# Interface mutations in an antibody Fv against a tetratricopeptide repeat protein

The target was a tetratricopeptide repeat protein from Streptomyces decoyicus.

Target sequence (residues cited without a prefix): MAASSLDNGSTLSSRHQLGRFLAVAGHAEEALRELRDVISEQEQLHGPDHPRTFDTCYDHACVTGVVCHPRQSRPLLLALERDCRRVLGDEHAQTVRVRERLAAGERPWNASGDE

Starting Fv and first baseline (heavy chain H:, light chain L:, each numbered sequentially): VH: QVQLQQSDAELVKPGASVKISCKASGYISLVLDMHWAKQKPEQGLEWIGYIDPLSGGTKYNEKFKGKATLTADKSSSTAYMQLNSLTSEDSAVYFCKRQSPRHWGQGTTLTVSS VL: DIQMTQSPASLSVSVGETVTITCRASENINNKLAWYQQKQGKSPQLLVYAASNLVDGVPSRFSGSGSGTQYSLKINSLQSEDFGSYYCQHWPGGTWTFGGGTRLEIK

Predicted structure:
């Protein structure tokens, strides 16, 4: 990731971090909206099959599990694992991360630990 | 590689109903809203509404309330639009489109003819 | 709801001319505006996103500009393949609004 040149709400990296912060702070609906908006703009910028898009999708899936129920994050994580595996390969770190999250089941996701 | 695949053109009689499908794939199709638009020949685009594929929640343009019903099947990654009580005014091309500007379905032509 | 007023509704122009199409929003949309080109019988194709960002593969004779409530699409040195319809759209967050469209025809 590019180093720390933050611009209020104008860079996708900064807005992704805002989404994570909102989730940690308990502003769950706001977090999901922000992360969804970032995903939409990342798709425009570099497409749905870009590692940065996958990172935001991962956080969105995990926050969905916290907000709603871990059961609701599972179909999202399965779809993401399939996308990551197709694009990046079976043993790529991002693919493995999704599999490990799936294997963790209902064990709590830690937003700060994923950075 | 087709991002959004819509069902084939339909020729139907007035008073009938039709269900148009839009199949999508990938993570993004499960989380971004699916929008629908209508375009009559040589006319502009009209927004019909959207469905949130996660919750099933919908929002409609008031003009299309009662005419269109949006549903989604998460297991097949397919969104549907049902149009009821068809008249010749419903003859148009119908598009599905993700929330983001990049991807449109190829369009489904509906012809309502007596 | 945000209203989008697009003008002109149609233009009859010759190859080589420069064309400007405008779109006015009823309130500040913070550059959340896209421009599409639509050929007869085809789906709309994205030209410009976020008011001014040209999509890869779109010729550099196309440009988007504007901010706040006023936006423009400019086509320099129009080519024969540029004829068709053009639409602006406010796309993010919930409901969508399309401009009424501009039909660009060969003179």
């Amino acid at each position: 990731m590019a180093a720390s040149s933050l611009d209020n709400g104008s860079t996708l990296s900064s807005r992704h971090q805002l989404g994570r912060f909102l989730a940690v702070a308990g502003h769950a609906e706001e977090a999901l909206r922000e992360l969804r908006d970032v995903i939409s703009e990342q798709e425009q910028l570099h497409g749905p099959d870009h590692p940065r898009t996958f990172d935001t999708c991962y956080d969105h899936a995990c926050v969905t599990g916290v907000v709603c129920h871990p059961r609701q994050s599972r179909p999202l994580l399965l779809a993401l694992e399939r996308d990551c595996r197709r694009v990046l390969g079976d043993e790529h770190a991002q693919t493995v991360r999704v599999r490990e999250r799936l294997a963790a089941g209902e064990r709590p996701w830690n937003a700060s630990g994923d950075e | 590689q087709v991002q959004l695949q819509q069902s084939d053109a339909e020729l139907v009689k007035p008073g009938a109903s039709v269900k148009i499908s839009c199949k999508a794939s990938g993570y993004i199709s499960l989380v971004l809203d699916m929008h629908w638009a209508k375009q009559k020949p040589e006319q502009g685009l009209e927004w019909i509404g959207y469905i949130d594929p996660l919750s099933g929640g919908t929002k409609y343009n008031e003009k299309f309330k009662g005419k269109a019903t949006l549903t989604a099947d998460k297991s097949s990654s397919t969104a549907y639009m049902q149009l009821n009580s068809l008249t010749s005014e419903d003859s148009a091309v119908y598009f599905c489109k993700r929330q983001s500007p990049r991807h449109w379905g190829q369009g489904t032509t509906l012809t309502v003819s007596s | 709801d945000i209203q989008m007023t697009q003008s002109p509704a149609s233009l009859s122009v010759s190859v080589g001319e420069t064309v400007t199409i405008t779109c006015r929003a009823s309130e500040n949309i913070n550059n959340k505006l896209a421009w599409y080109q639509q050929k007869q019988g085809k789906s709309p194709q994205l030209l410009v996103y976020a008011a001014s960002n040209l999509v890869d593969g779109v010729p550099s004779r196309f440009s988007g500009s504007g901010s706040g409530t006023q936006y423009s699409l400019k086509i320099n040195s129009l080519q024969s393949e540029d004829f068709g319809s053009y639409y602006c759209q406010h796309w993010p967050g919930g409901t969508w609004t399309f401009g009424g469209g501009t039909r660009l025809e060969i003179k």

All structures were modeled, and every binding effect is a prediction rather than a measurement.

## Contacts around Arg36 and Gln44

Design 1, H:p.Asp33Trp/H:p.Arg102Gln/H:p.His103Asn/L:p.Tyr49Asp, had a neutral predicted binding outlook. H:Trp33 packed against Arg36 in place of a salt bridge. H:Gln102 still touched Gln44 but lost arginine's hydrogen bonds to the target backbone, H:Asn103 lost the hydrogen bond to Glu43, and L:Asp49 left Gln44. These contacts appeared dispensable here, unless the new packing compensated. The baseline stayed.

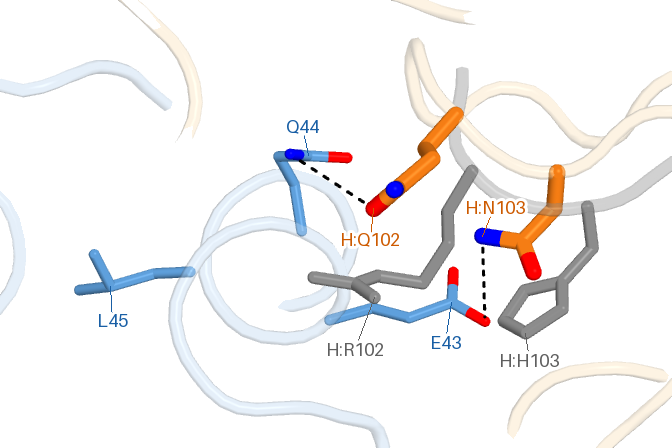
H:p.Arg102Gln/H:p.His103Asn beside Glu43, Gln44 and Leu45, with old side chains gray, new ones orange and target residues blue. Here and below, any dashes link polar atoms that lie close in one sampled model; the text counts only contacts that most of the models share.

Design 2, H:p.Asp52Gln, was annotated as affinity-neutral in the prediction and was not kept. The uncharged amide only grazed Arg36, where aspartate had formed a salt bridge, and H:Val31 lost contact with Leu76. Neighboring H:Asp33 may have sufficed to balance the arginine's charge.

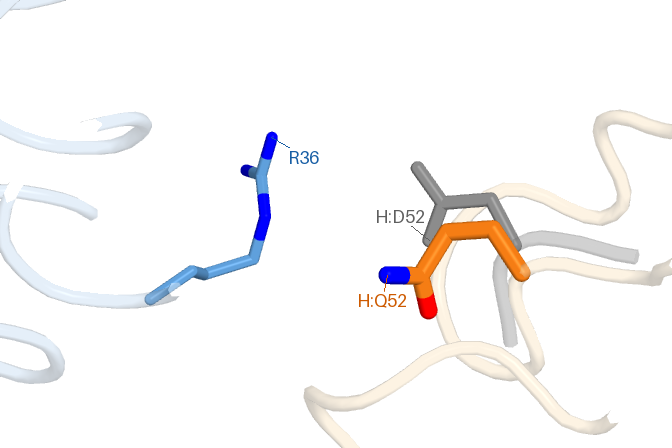
H:p.Asp52Gln beside Arg36.

Design 3, H:p.Leu30Phe/H:p.Leu54Ile/H:p.Ser100Thr/L:p.Tyr49Arg, was predicted to be a poorer binder than the baseline. H:Phe30 reached Ala79 as well as Leu76, H:Thr100 preserved serine's contacts, and L:Arg49 added a hydrogen bond to the Gln44 backbone. However, H:Ile54 and H:Val31 no longer rested on Leu76. Disturbed hydrophobic packing may have outweighed the gains, though no mutation was isolated.

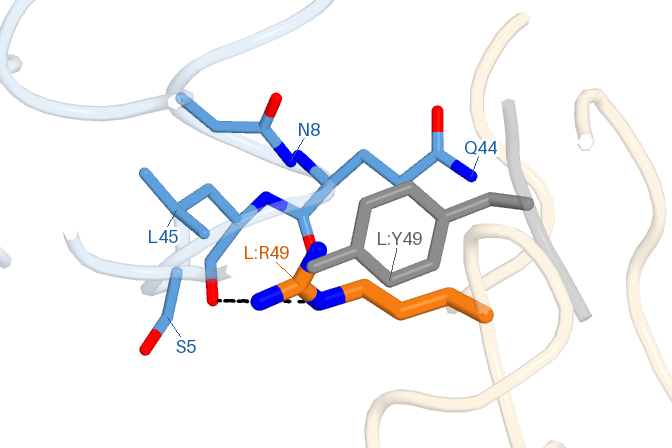
L:p.Tyr49Arg among Ser5, Asn8, Gln44 and Leu45.

## CDR-H1 and the other loops

Design 4, H:p.Gly26Ser/H:p.Tyr27Asp/H:p.Leu32Ile/H:p.Arg102Ala, was expected to weaken the complex greatly. The variant could not be placed reliably, leaving its contacts unknown. In the baseline, H:Tyr27 nestled among Cys57, Ala61, Leu76 and Leu80, hydrogen-bonding to His60 and the backbone of Cys57 and Ala61. A short, charged aspartate would plausibly suit that largely nonpolar pocket poorly, although the other mutations may have contributed.

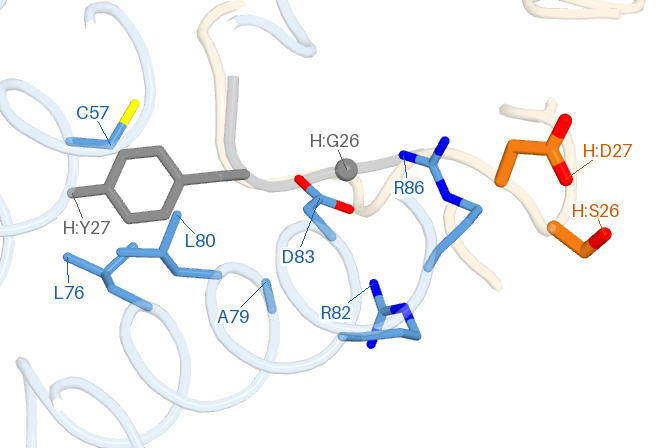
H:p.Gly26Ser/H:p.Tyr27Asp, overlaid on the earlier design's pose, near Cys57, Leu76, Leu80 and Asp83.

When L:p.Thr95Pro was introduced in design 5, the computed verdict for binding was no change, and the baseline stood. Neither residue at this CDR-L3 position made lasting contact with the target.

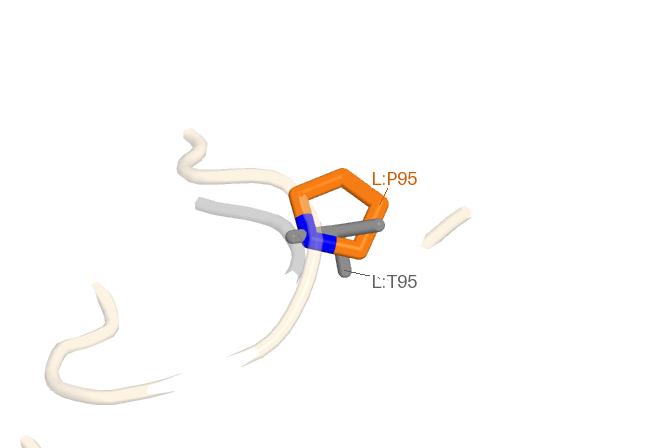
L:p.Thr95Pro, with no target residue near enough to be drawn.

Assessment of design 6, H:p.Ile28Tyr/H:p.Val31Leu/H:p.Asp33Glu/H:p.Pro101Tyr, suggested far poorer predicted binding. No dependable binding geometry emerged. Previously, H:Ile28 had lain against Ile39, Glu43 and Pro48, H:Val31 against His60 and Leu76, and H:Pro101 against Gln44, while H:Asp33 paired with Arg36. Every replacement was larger, so crowding was a possible cause.

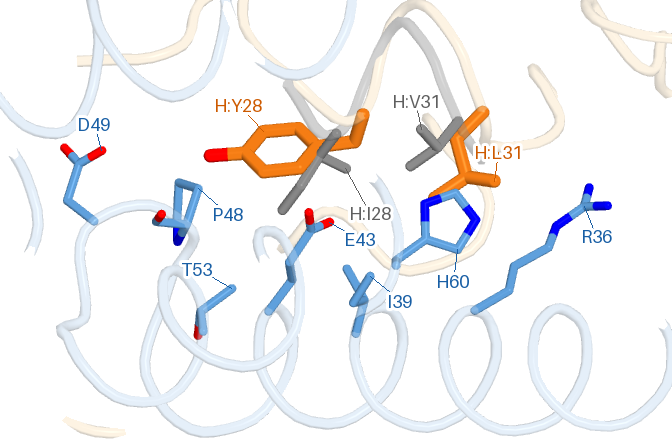
H:p.Ile28Tyr/H:p.Val31Leu near Arg36, Ile39, Glu43, Pro48 and His60.

Design 7, H:p.Ile28Ser/H:p.Asp33Pro/H:p.Arg102Leu, had a negative predicted binding outlook. H:Ser28 exchanged isoleucine's packing for a hydrogen bond to Glu43, and H:Pro33 gave up the Arg36 salt bridge. H:Leu102 touched Pro48 instead of bonding to the backbone of Glu43 and Gln44, and H:His103 lost its bond to Glu43. The cost could not be assigned to any one loss.

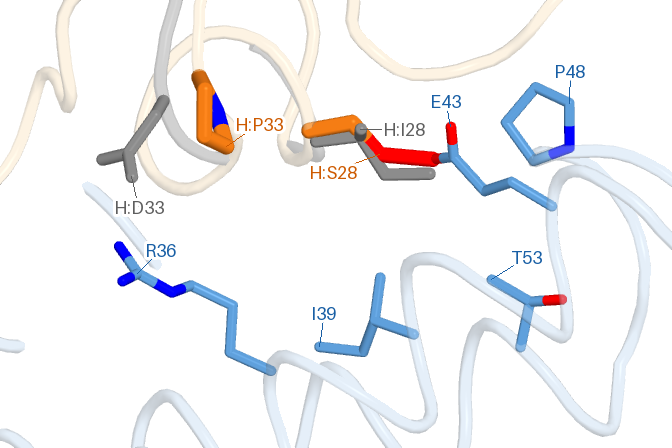
H:p.Ile28Ser/H:p.Asp33Pro near Arg36, Ile39, Glu43 and Pro48.

## CDR-H2 and CDR-H3

The computed annotation for design 8, H:p.Asp33Pro/H:p.Leu54Phe/L:p.Trp91Ser/L:p.Thr95Pro, was affinity-enhancing, and it became the baseline. Whereas H:Leu54 had touched Leu76, H:Phe54 packed against the target's Leu32 and Thr64. H:Pro33 only brushed Arg36, neither new light-chain residue held a contact, and H:Arg102 gained a hydrogen bond to the Leu45 backbone. The broad aromatic ring was a plausible source of the gain, but was not tested alone.

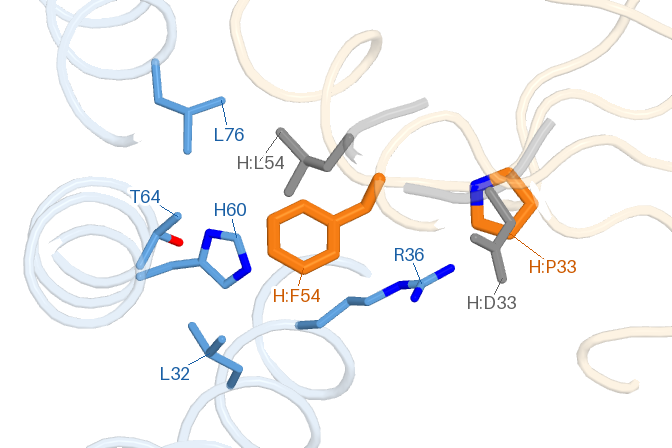
H:p.Asp33Pro/H:p.Leu54Phe with target residues Leu32, Arg36, His60, Thr64 and Leu76.

Design 9, H:p.Pro101Gly, was modeled as a better binder than the baseline and replaced it. Proline had rested on Gln44, whereas glycine scarcely reached Glu43, and H:His103 lost contact with Pro48. These losses did not explain the gain. Glycine's backbone freedom may have let CDR-H3 settle with less strain.

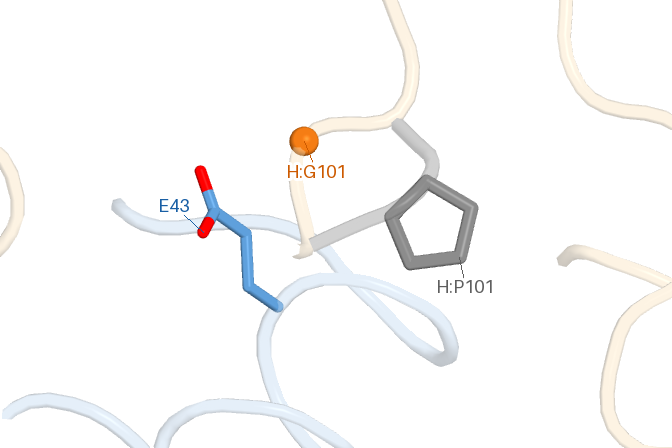
H:p.Pro101Gly near Glu43, with the earlier binder overlaid on the variant's pose.

## The surface from Ile39 to Pro48

Design 10, H:p.Ile28Tyr, was expected to weaken the complex severely. Tyrosine retained contact with Ile39, Glu43 and Pro48, reached Thr53 and hydrogen-bonded to the Pro48 backbone. Elsewhere, H:Ser100 gained a bond to Ser40 and H:Val31 left Leu76. The contacts offered no clear explanation, but the ring may have been too bulky to fit without strain. This mutation may also have contributed to the result of design 6.

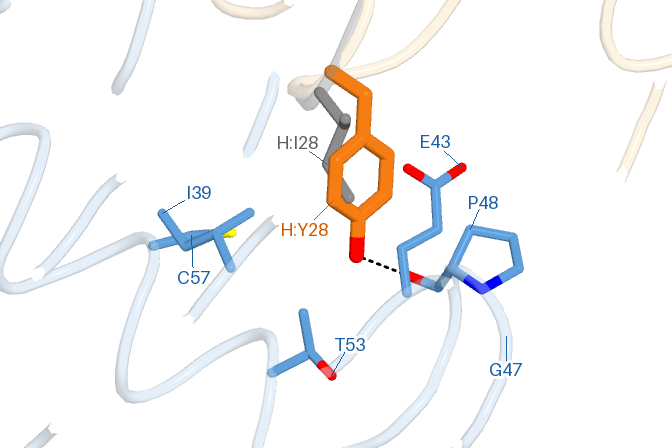
H:p.Ile28Tyr among Ile39, Glu43, Pro48 and Thr53.

With H:p.Ile28Leu/H:p.Pro33Asp/L:p.Pro92Tyr introduced in design 11, the predicted verdict for binding was no change, and the baseline was retained. Leucine, equal in size to isoleucine, covered the same target residues. The restored H:Asp33 did not recover its salt bridge, and L:Tyr92, like the proline before it, made no stable contact.

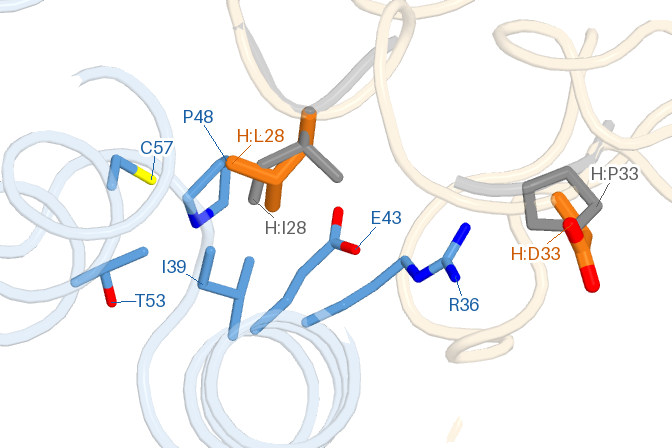
H:p.Ile28Leu/H:p.Pro33Asp near Arg36, Ile39, Glu43 and Pro48.

Modeling of design 12, H:p.Val31Thr/H:p.Ser100Arg/L:p.Asp56Ile, suggested far poorer binding. The more polar H:Thr31 kept its contacts with Arg36 and His60 but not Leu76. H:Arg100 formed a salt bridge with Glu41 while losing serine's hydrogen bond to Glu43. L:Ile56 packed against Leu45, replacing a backbone hydrogen bond to that residue and contact with His46, and L:Tyr49 left Leu45. The new charge pair apparently could not offset the combined changes.

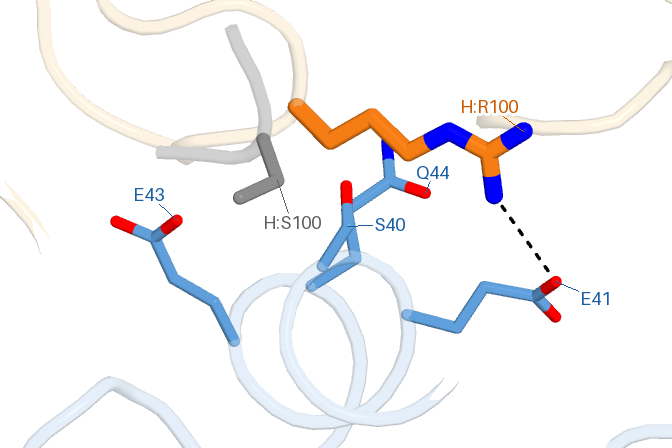
H:p.Ser100Arg beside Ser40, Glu41, Glu43 and Gln44.

For design 13, H:p.Leu32Val, the computed binding outlook was neutral, and the mutation was not carried forward. The shorter side chain still lay against Arg36 but no longer against Ser40, suggesting that this contact mattered little.

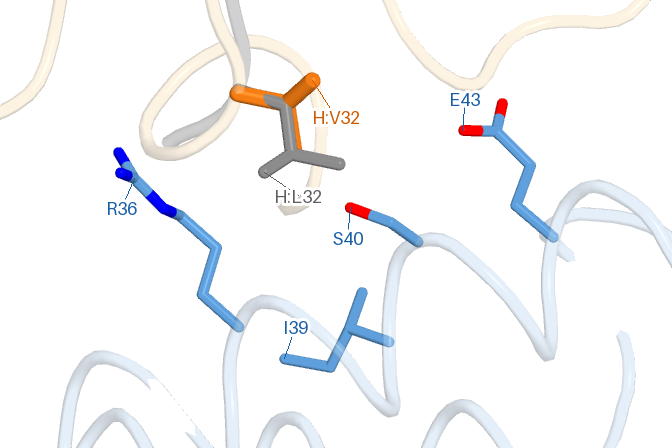
H:p.Leu32Val near Arg36, Ile39, Ser40 and Glu43.

Design 14, H:p.Phe54Leu/H:p.Gly101Tyr/H:p.Arg102Gln/L:p.Asn53Lys, was annotated as strongly affinity-reducing in the prediction. H:Leu54 lost the ring's packing against His60 and Thr64, and H:Gln102 held on to Gln44 but not Leu45 or His46. H:Tyr101 added contact with Glu43 and Pro48, and L:Lys53 formed a salt bridge with Glu41. Because glutamine at H:102 had been tolerated in design 1, removal of the phenylalanine and glycine seemed the likelier cause, though neither was isolated here.

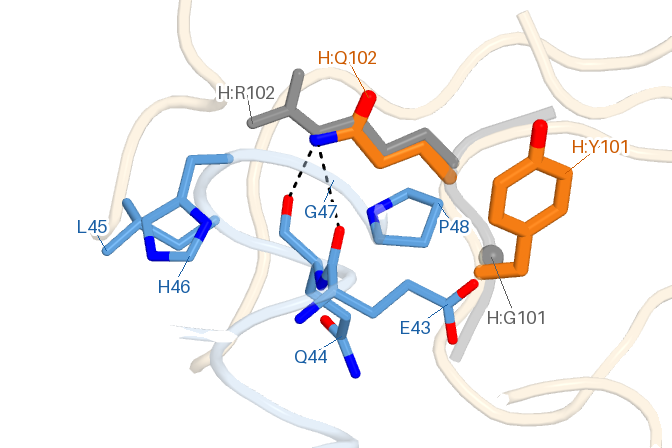
H:p.Gly101Tyr/H:p.Arg102Gln along the target segment from Glu43 to Pro48.

Design 15, H:p.Ile28Val/H:p.Arg98Ser/L:p.Val55Leu, was predicted to be a better binder than the baseline and was adopted. H:Val28 retained only the Pro48 contact, H:Ser98 gave up a salt bridge with Glu43, and L:Leu55 lost valine's marginal contact with Gln44 and Leu45. Meanwhile, H:Leu32 gained packing against Ile39 and Glu43, and H:Arg102 bonded to the Glu43 backbone, although H:Val31 left Leu76 and H:Ser100 left Ser40. Smaller side chains at H:28 and H:98 may have let their neighbors seat better, but individual contributions were unresolved.

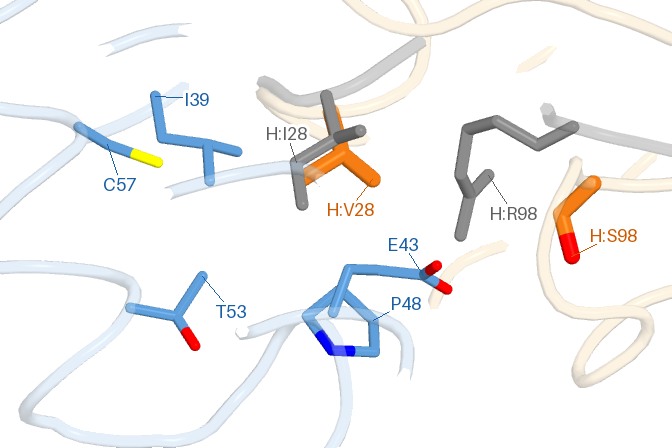
H:p.Ile28Val/H:p.Arg98Ser near Ile39, Glu43, Pro48, Thr53 and Cys57.

## The interface as a whole

Design 15 was the best overall and was predicted to bind far better than the starting Fv. It carried H:p.Ile28Val/H:p.Asp33Pro/H:p.Leu54Phe/H:p.Arg98Ser/H:p.Pro101Gly and L:p.Val55Leu/L:p.Trp91Ser/L:p.Thr95Pro.

Final sequence: VH: QVQLQQSDAELVKPGASVKISCKASGYVSLVLPMHWAKQKPEQGLEWIGYIDPFSGGTKYNEKFKGKATLTADKSSSTAYMQLNSLTSEDSAVYFCKSQSGRHWGQGTTLTVSS VL: DIQMTQSPASLSVSVGETVTITCRASENINNKLAWYQQKQGKSPQLLVYAASNLLDGVPSRFSGSGSGTQYSLKINSLQSEDFGSYYCQHSPGGPWTFGGGTRLEIK

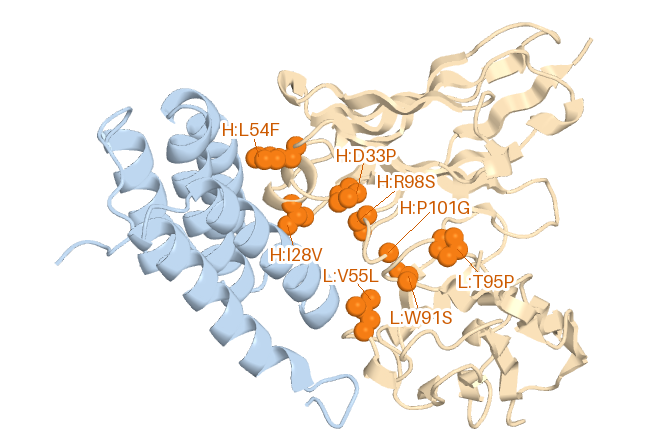
The final complex, with the target pale blue, the binder pale orange and side chains that differ from the start shown as orange spheres.

The predictions favored an interface carried mainly by the heavy chain. Aromatic rings appeared to suit H:27, where tyrosine combined packing with hydrogen bonds, and H:54, where phenylalanine covered the target's Leu32, His60 and Thr64, although both inferences rested on combined mutations. Aliphatic residues at H:28, H:30, H:31 and H:32 supplied the surrounding packing.

In CDR-H3, the favored arrangement was a small serine at H:100 bonding to Glu43, glycine at H:101, and arginine at H:102 bonding to the backbone from Glu43 to Leu45. Only the glycine's benefit was shown in isolation. H:Asp52 paired with Arg36, while H:Gln99, L:Tyr49 and L:Asn53 hydrogen-bonded to Ser40, the Leu45 backbone and Ser5, respectively.

The predictions argued most directly against tyrosine at H:28 and, less certainly, against aspartate at H:27, serine at H:28, larger residues at H:100 and tyrosine at H:101. Overall, they favored side chains sized to their sites over additional contacts or salt bridges.